The target is a protein containing a histidine kinase dimerisation/phosphoacceptor domain, from candidate division KSB1.

Target sequence: MKNGWDKPMNEKELKNSIEIFAHKIKNPVHSAIINLDVLKMKLQKQKVDQKMLKHVEIAVAEVERINRIVQSYFDYLNLTDKERSKKKLDKLLS

Starting binder, 93 residues: MSERNLRVLSKLFKLLKELFDADEDELEDIKEKVKDVVEKNIDDKEIKEILEKAFKKIDEIEKTVENPFIRALLVFLILFAAILDIMMKLMQQ

Folding the sequences together gives this model.
């Protein structure tokens, strides 16, 4: 009973759980980019707060990086499915 | 993927979820747990470089950003992106 409690997920279960999590953060990430871009434009108009503008630029860079990694994860899942189908076919023809 | 890599990926995902729900005062603890998981279990140079670059960025933020809320936000974002990046690299192995 206690060992089942600590049992690691299999690869399929873990990848599915990560996909669900990635979907949950997708909209907050997009919202963060939009709001940070608005804040960036307002700070640029004011032309007086270079420290805050730099902080916003760092935040934008990291949120955009997060977005790219999330998209790469979904692209990887697509490729893995195609690779799995190709390997299955190759095995049958050999 | 190997059983070792699968277990490491699971540990990092748990830490990512903890980070997502973390308060400001939990960031240092989560950062140290991520460091421990990577250093004990991963030999991949690219993954170690991702972590090293993230920690250099975090160190710079902690030294130069005076506002505690902005500092915490930037540390959170850098750490979150680094964990995701490492997890992606592990899944590709």

The site spans two helical stretches of the target and a loop near its N-terminus. The binder meets it mainly with helices 1 and 4. All structures and binding effects here are computed and would need experiments to confirm them. Each variant adds mutations to the running best binder, initially the starting design.

## Variant 1

After p.Phe13Gly, p.Leu74Met and p.Met87Val, how well does the binder bind? Probably far less well, and no reliable complex is predicted. Binder Phe13 covers target Leu14, Ser17, Ile18 and Phe21, Leu74 meets target His55, Ile58 and Ala59, and Met87 touches target Ile18. Glycine strips away a ring and favors helices poorly, making it a plausible but unproven culprit.

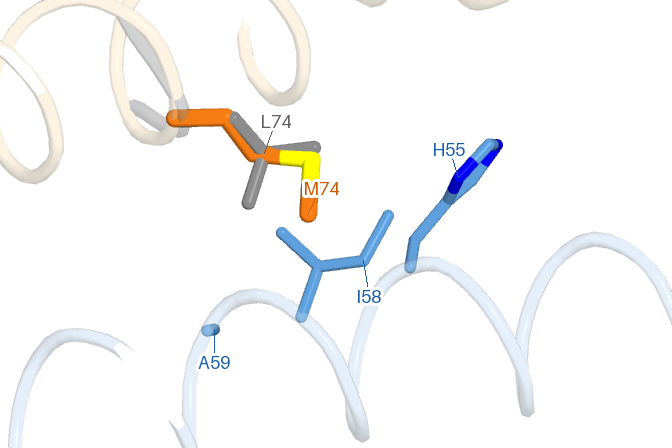
p.Leu74Met laid onto the earlier pose by target His55, Ile58 and Ala59, with the old side chain gray, the new orange and target residues blue. Here and below, any dashes link polar atoms that lie close in one sampled model; the text follows the consensus of the predictions, so the two can differ.

## Variant 2

Is binding gained or reduced with p.Ile78Asn, p.Phe80Tyr and p.Ala81Trp? Greatly reduced, the prediction says, with the pose left uncertain. Binder Ile78 rests on target Glu62, Phe80 on target Phe21, Ile25 and Ile66, and Ala81 on target Arg65 and Ile66. A buried hydroxyl or bulky tryptophan may disrupt this close fit.

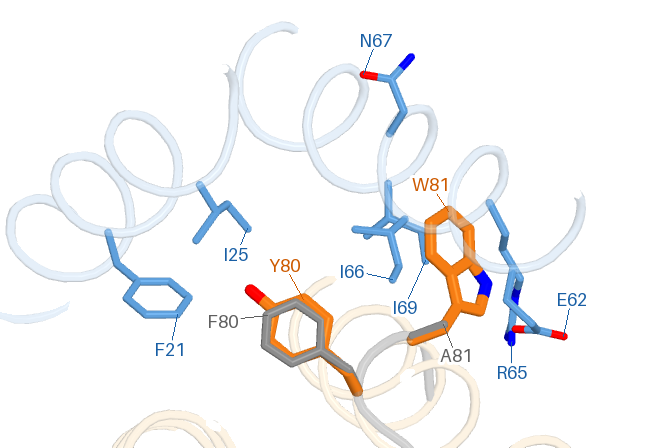
p.Ala81Trp and p.Phe80Tyr laid onto the earlier pose near target Phe21, Ile25, Arg65 and Ile66.

## Variant 3

Does the p.Phe80Ile, p.Ala81Val variant enhance binding? No, it reduces predicted binding. Binder Ile80 keeps target Ile66 but loses Phe21 and Ile25, while Val81 adds target Glu62. The shorter side chain at 80 apparently cannot bridge the two target helices.

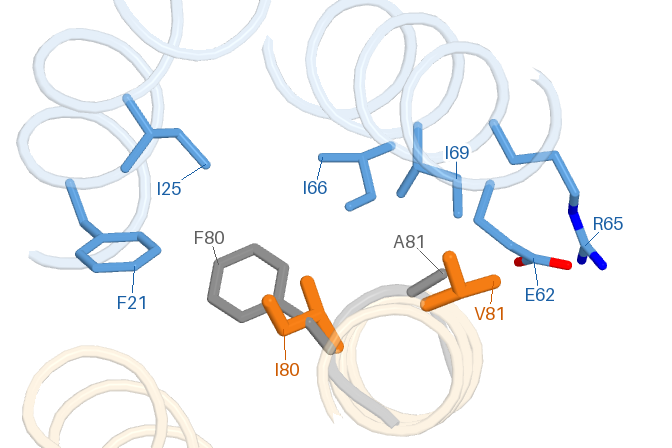
p.Ala81Val and p.Phe80Ile with target Phe21, Ile25, Glu62, Arg65 and Ile66.

## Variant 4

Would p.Leu77Lys with p.Phe80Ala be expected to raise or lower binding? Lower it sharply, most likely, and no dependable pose emerges. Binder Leu77 lies against target Ala59, Glu62 and Val63. Lysine brings charge to that partly nonpolar patch while alanine removes the bridging ring, and either could be costly.

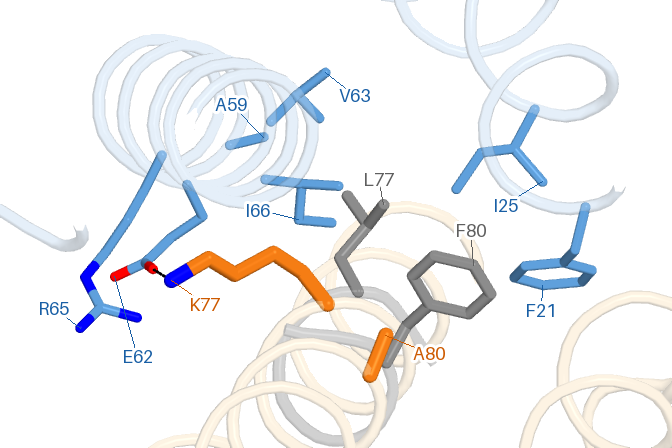
p.Leu77Lys and p.Phe80Ala with target Phe21, Ile25, Ala59, Glu62, Val63 and Ile66.

## Variant 5

After p.Leu84Tyr, how well does the binder bind? Probably much less well, with no trustworthy docking. Binder Leu84, on helix 4, nestles against target Ile66 and Ile69. Tyrosine's rigid, polar-tipped ring is likely too large for that space.

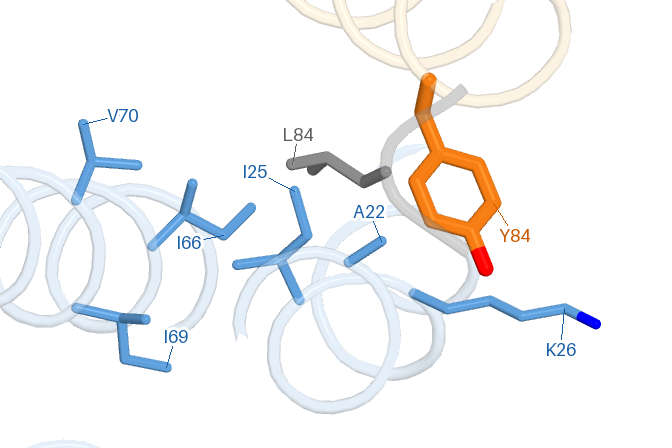
p.Leu84Tyr with target Ile25, Ile66, Ile69 and Val70.

## Variant 6

Is binding gained or reduced with p.Lys14Phe, p.Ala81Asn and p.Leu84Met? Gained, by prediction, and this becomes the running best. Binder position 14, previously without a steady partner, now meets target Lys2 and Trp5. Asn81 hydrogen-bonds to target Glu62 and the backbone of Glu62 and Ile66. Flexible Met84 trades target Ile66 for Val70 and Tyr73, keeps Ile69 and makes a backbone hydrogen bond with Tyr73. The mutations share the credit.

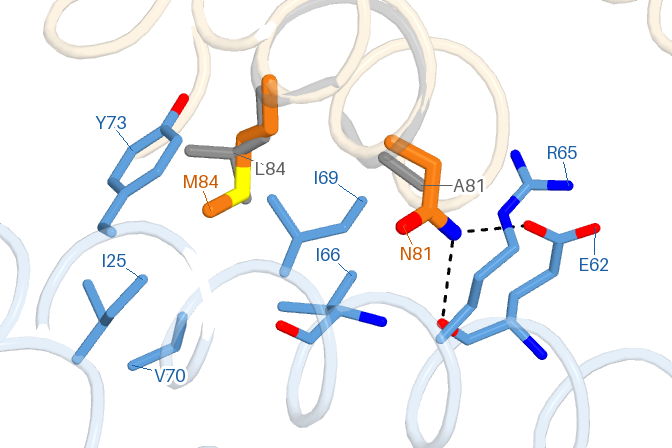
p.Leu84Met and p.Ala81Asn with target Glu62, Arg65, Ile66, Ile69, Val70 and Tyr73.

## Variant 7

Does the p.Phe14Val, p.Glu66Ile, p.Met87Phe variant enhance binding? No, predicted binding falls steeply. Binder Val14 still reaches target Trp5, loop residue 66 loses its faint contact with target Lys51, and Phe87 adds target Leu14 to Ile18. Elsewhere, binder Lys57 loses its salt bridge to target Glu62, and Met88 and Met91 lose target Tyr76 and Tyr73 respectively. The larger ring at 87 may displace helix 4.

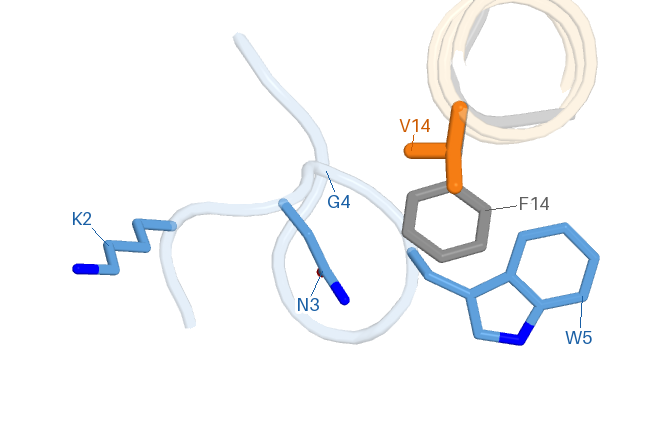
p.Phe14Val with target Lys2, Asn3, Gly4 and Trp5.

## Variant 8

Would p.Ser10Gln with p.Met88Leu be expected to raise or lower binding? Raise it, most likely, so both are carried forward. Binder Ser10 hydrogen-bonds to the backbone of target Met9; the longer Gln10 also bonds to that of Trp5 and Lys7 and touches Leu14. Binder Leu88 keeps target Ser72 and Tyr73 but gives up Tyr76. A better hold on the loop may explain the gain, though neither mutation is tested alone.

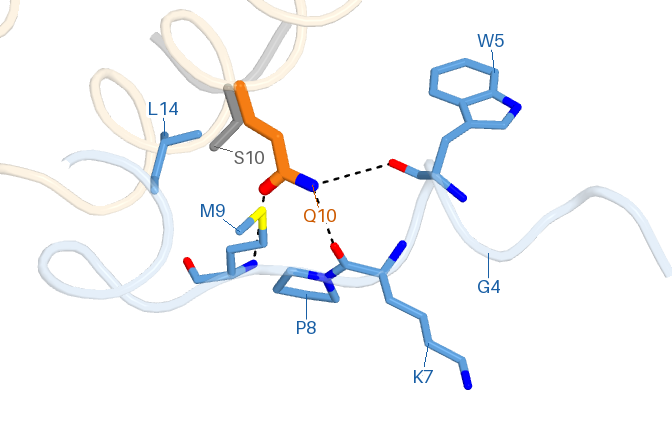
p.Ser10Gln with target Trp5, Lys7, Pro8, Met9 and Leu14.

## Variant 9

After p.Met84Ile, how well does the binder bind? Probably far less well, and its placement becomes uncertain. In the running best, binder Met84 reaches target Ile25, Ile69, Val70 and Tyr73. Isoleucine branches right beside the backbone, unlike methionine or leucine, so shape seems to matter beyond hydrophobicity.

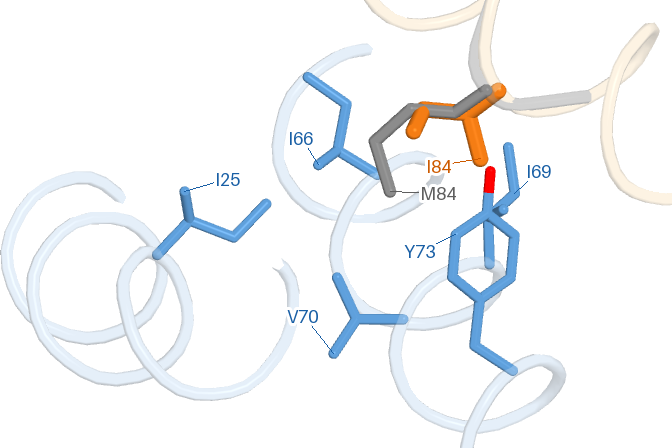
p.Met84Ile laid onto the earlier pose by target Ile25, Ile69, Val70 and Tyr73.

## Variant 10

Is binding gained or reduced with p.Leu6Tyr, p.Phe80Val and p.Asn81Met? Heavily reduced, in a prediction that yields no firm pose. Binder Leu6 lies on target Asn10, Glu11 and Leu14, where tyrosine adds bulk. Valine shortens position 80, and methionine cannot reproduce Asn81's hydrogen bonds to target Glu62. Any of these could contribute.

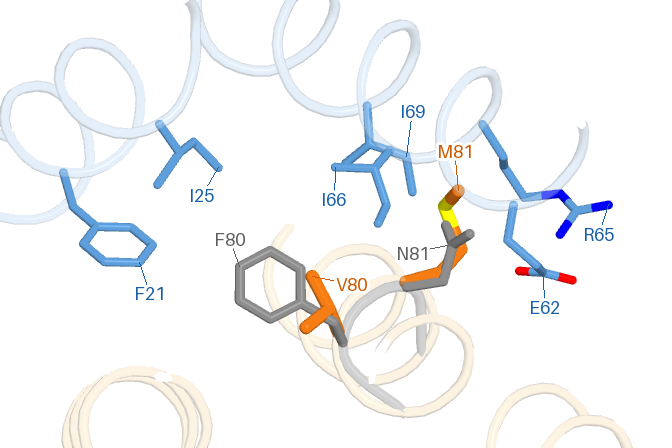
p.Asn81Met and p.Phe80Val laid onto the earlier pose near target Phe21, Ile25, Glu62 and Ile66.

## Variant 11

Does the p.Phe14Ala variant enhance binding? No, predicted binding is essentially unaltered, and Phe14 stays. Binder Ala14 loses target Trp5, and Arg7 and Gln10 lose some loop contacts. The ring therefore seems dispensable, hinting that the mutations at 81 and 84 matter more in variant 6.

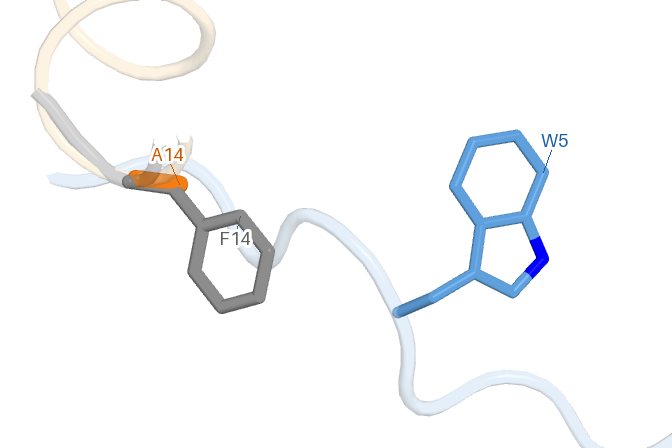
p.Phe14Ala with target Trp5.

## Variant 12

Would p.Phe13Ile, p.Ile70Ser and p.Met91Glu be expected to raise or lower binding? Lower it greatly, most likely, with no convincing complex. Binder position 13 loses its ring, and Ile70, which meets target Met52 and His55, becomes small and polar. Glu91 puts charge where methionine contacts target Lys15, Ile18, Tyr73 and Tyr76. Nonpolar packing probably suffers along the whole interface.

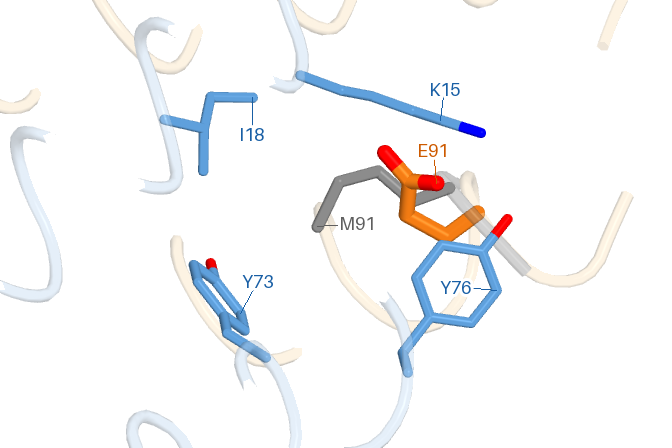
p.Met91Glu laid onto the earlier pose by target Lys15, Ile18, Tyr73 and Tyr76.

## Variant 13

After p.Phe13Tyr, p.Lys57Arg and p.Leu77Thr, how well does the binder bind? Probably about as well as before, so the running best stands. Binder Tyr13 preserves the ring's contacts and adds hydrogen bonds to target Ser17. Arg57, on helix 3, keeps the salt bridge to target Glu62, and Thr77 swaps target Ala59 for Ile66. Gains and losses may cancel.

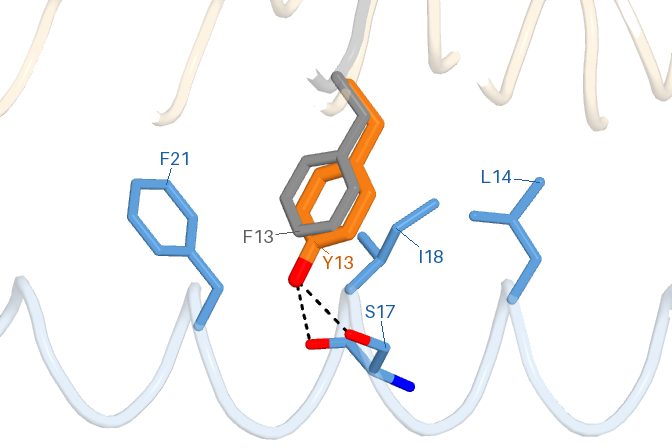
p.Phe13Tyr with target Leu14, Ser17, Ile18 and Phe21.

## Variant 14

Is binding gained or reduced with p.Phe13His? Gained, according to the prediction, giving a new running best. Binder His13 retains target Leu14, Ser17, Ile18 and Phe21 and adds a hydrogen bond to Ser17. A compact polar ring seems to suit this mixed patch. Tyrosine bonds there too, but its size or accompanying mutations may mask any benefit.

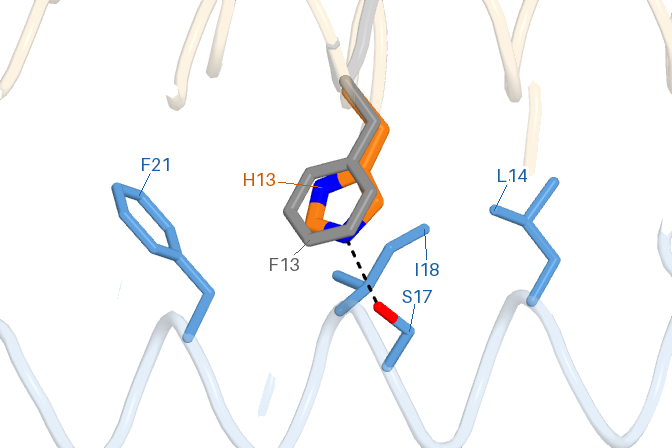
p.Phe13His with target Leu14, Ser17, Ile18 and Phe21.

## Variant 15

Does the p.Gln10Asn, p.Lys57Val variant enhance binding? No, predicted binding stays about level, and neither mutation is kept. Binder Asn10 holds the backbone of target Met9 but no longer that of Lys7. Val57 loses the salt bridge to target Glu62, but also the like charge near target Arg65, which may compensate.

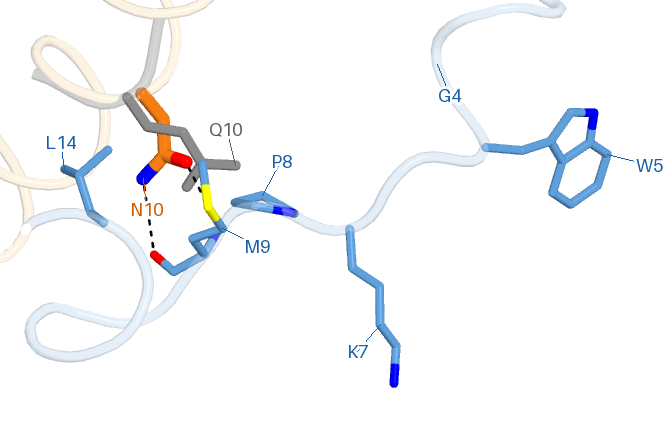
p.Gln10Asn with target Trp5, Lys7, Pro8, Met9 and Leu14.

## Variant 16

Would p.Leu9Ala with p.Leu16Gln be expected to raise or lower binding? Lower it substantially, most likely. Binder Leu9 sits on target Leu14 and Ile18, whereas alanine only grazes Leu14. Gln16 still meets target Phe21, but with a polar side chain. Helix 1 probably needs its nonpolar cover here.

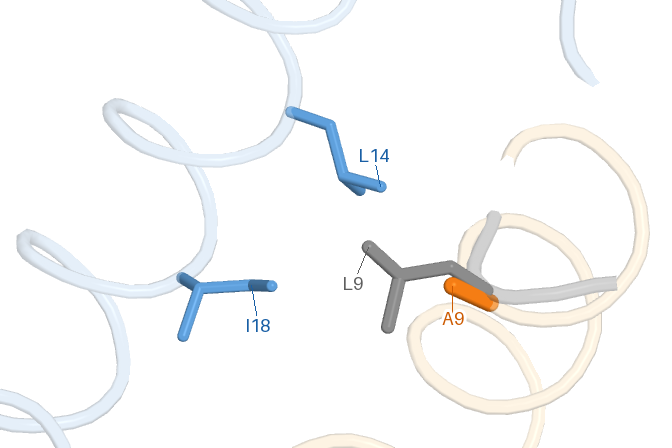
p.Leu9Ala with target Leu14 and Ile18.

## What the target wants

The best design is variant 14, with a confidently modelled interface and far better predicted binding than the start. It carries p.Ser10Gln, p.Phe13His, p.Lys14Phe, p.Ala81Asn, p.Leu84Met and p.Met88Leu.

Final sequence: MSERNLRVLQKLHFLLKELFDADEDELEDIKEKVKDVVEKNIDDKEIKEILEKAFKKIDEIEKTVENPFIRALLVFLILFNAIMDIMLKLMQQ

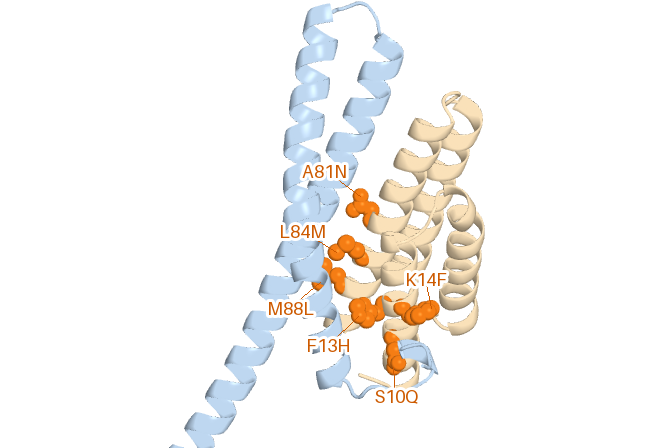
The final complex, with the target pale blue, the binder pale orange and side chains that differ from the start as orange spheres.

The predictions favor a nonpolar core: binder Phe80 spanning target Phe21, Ile25 and Ile66, and Met84 reaching target Ile69, Val70 and Tyr73. Hydrophobic residues at binder 9, 16, 70, 74, 87 and 91 appear to support it, though these are changed only in combinations.

They also favor well-placed hydrogen bonds: binder His13 to target Ser17 and, less certainly, Asn81 to target Glu62 and a side-chain amide at binder 10 to the target's loop backbone. Binder positions 14 and 57 look tolerant.

The clearest changes to avoid are tyrosine or isoleucine at binder 84. The predictions also disfavor variants that replace Phe80, remove the ring at 13 or introduce charge at 77 or 91.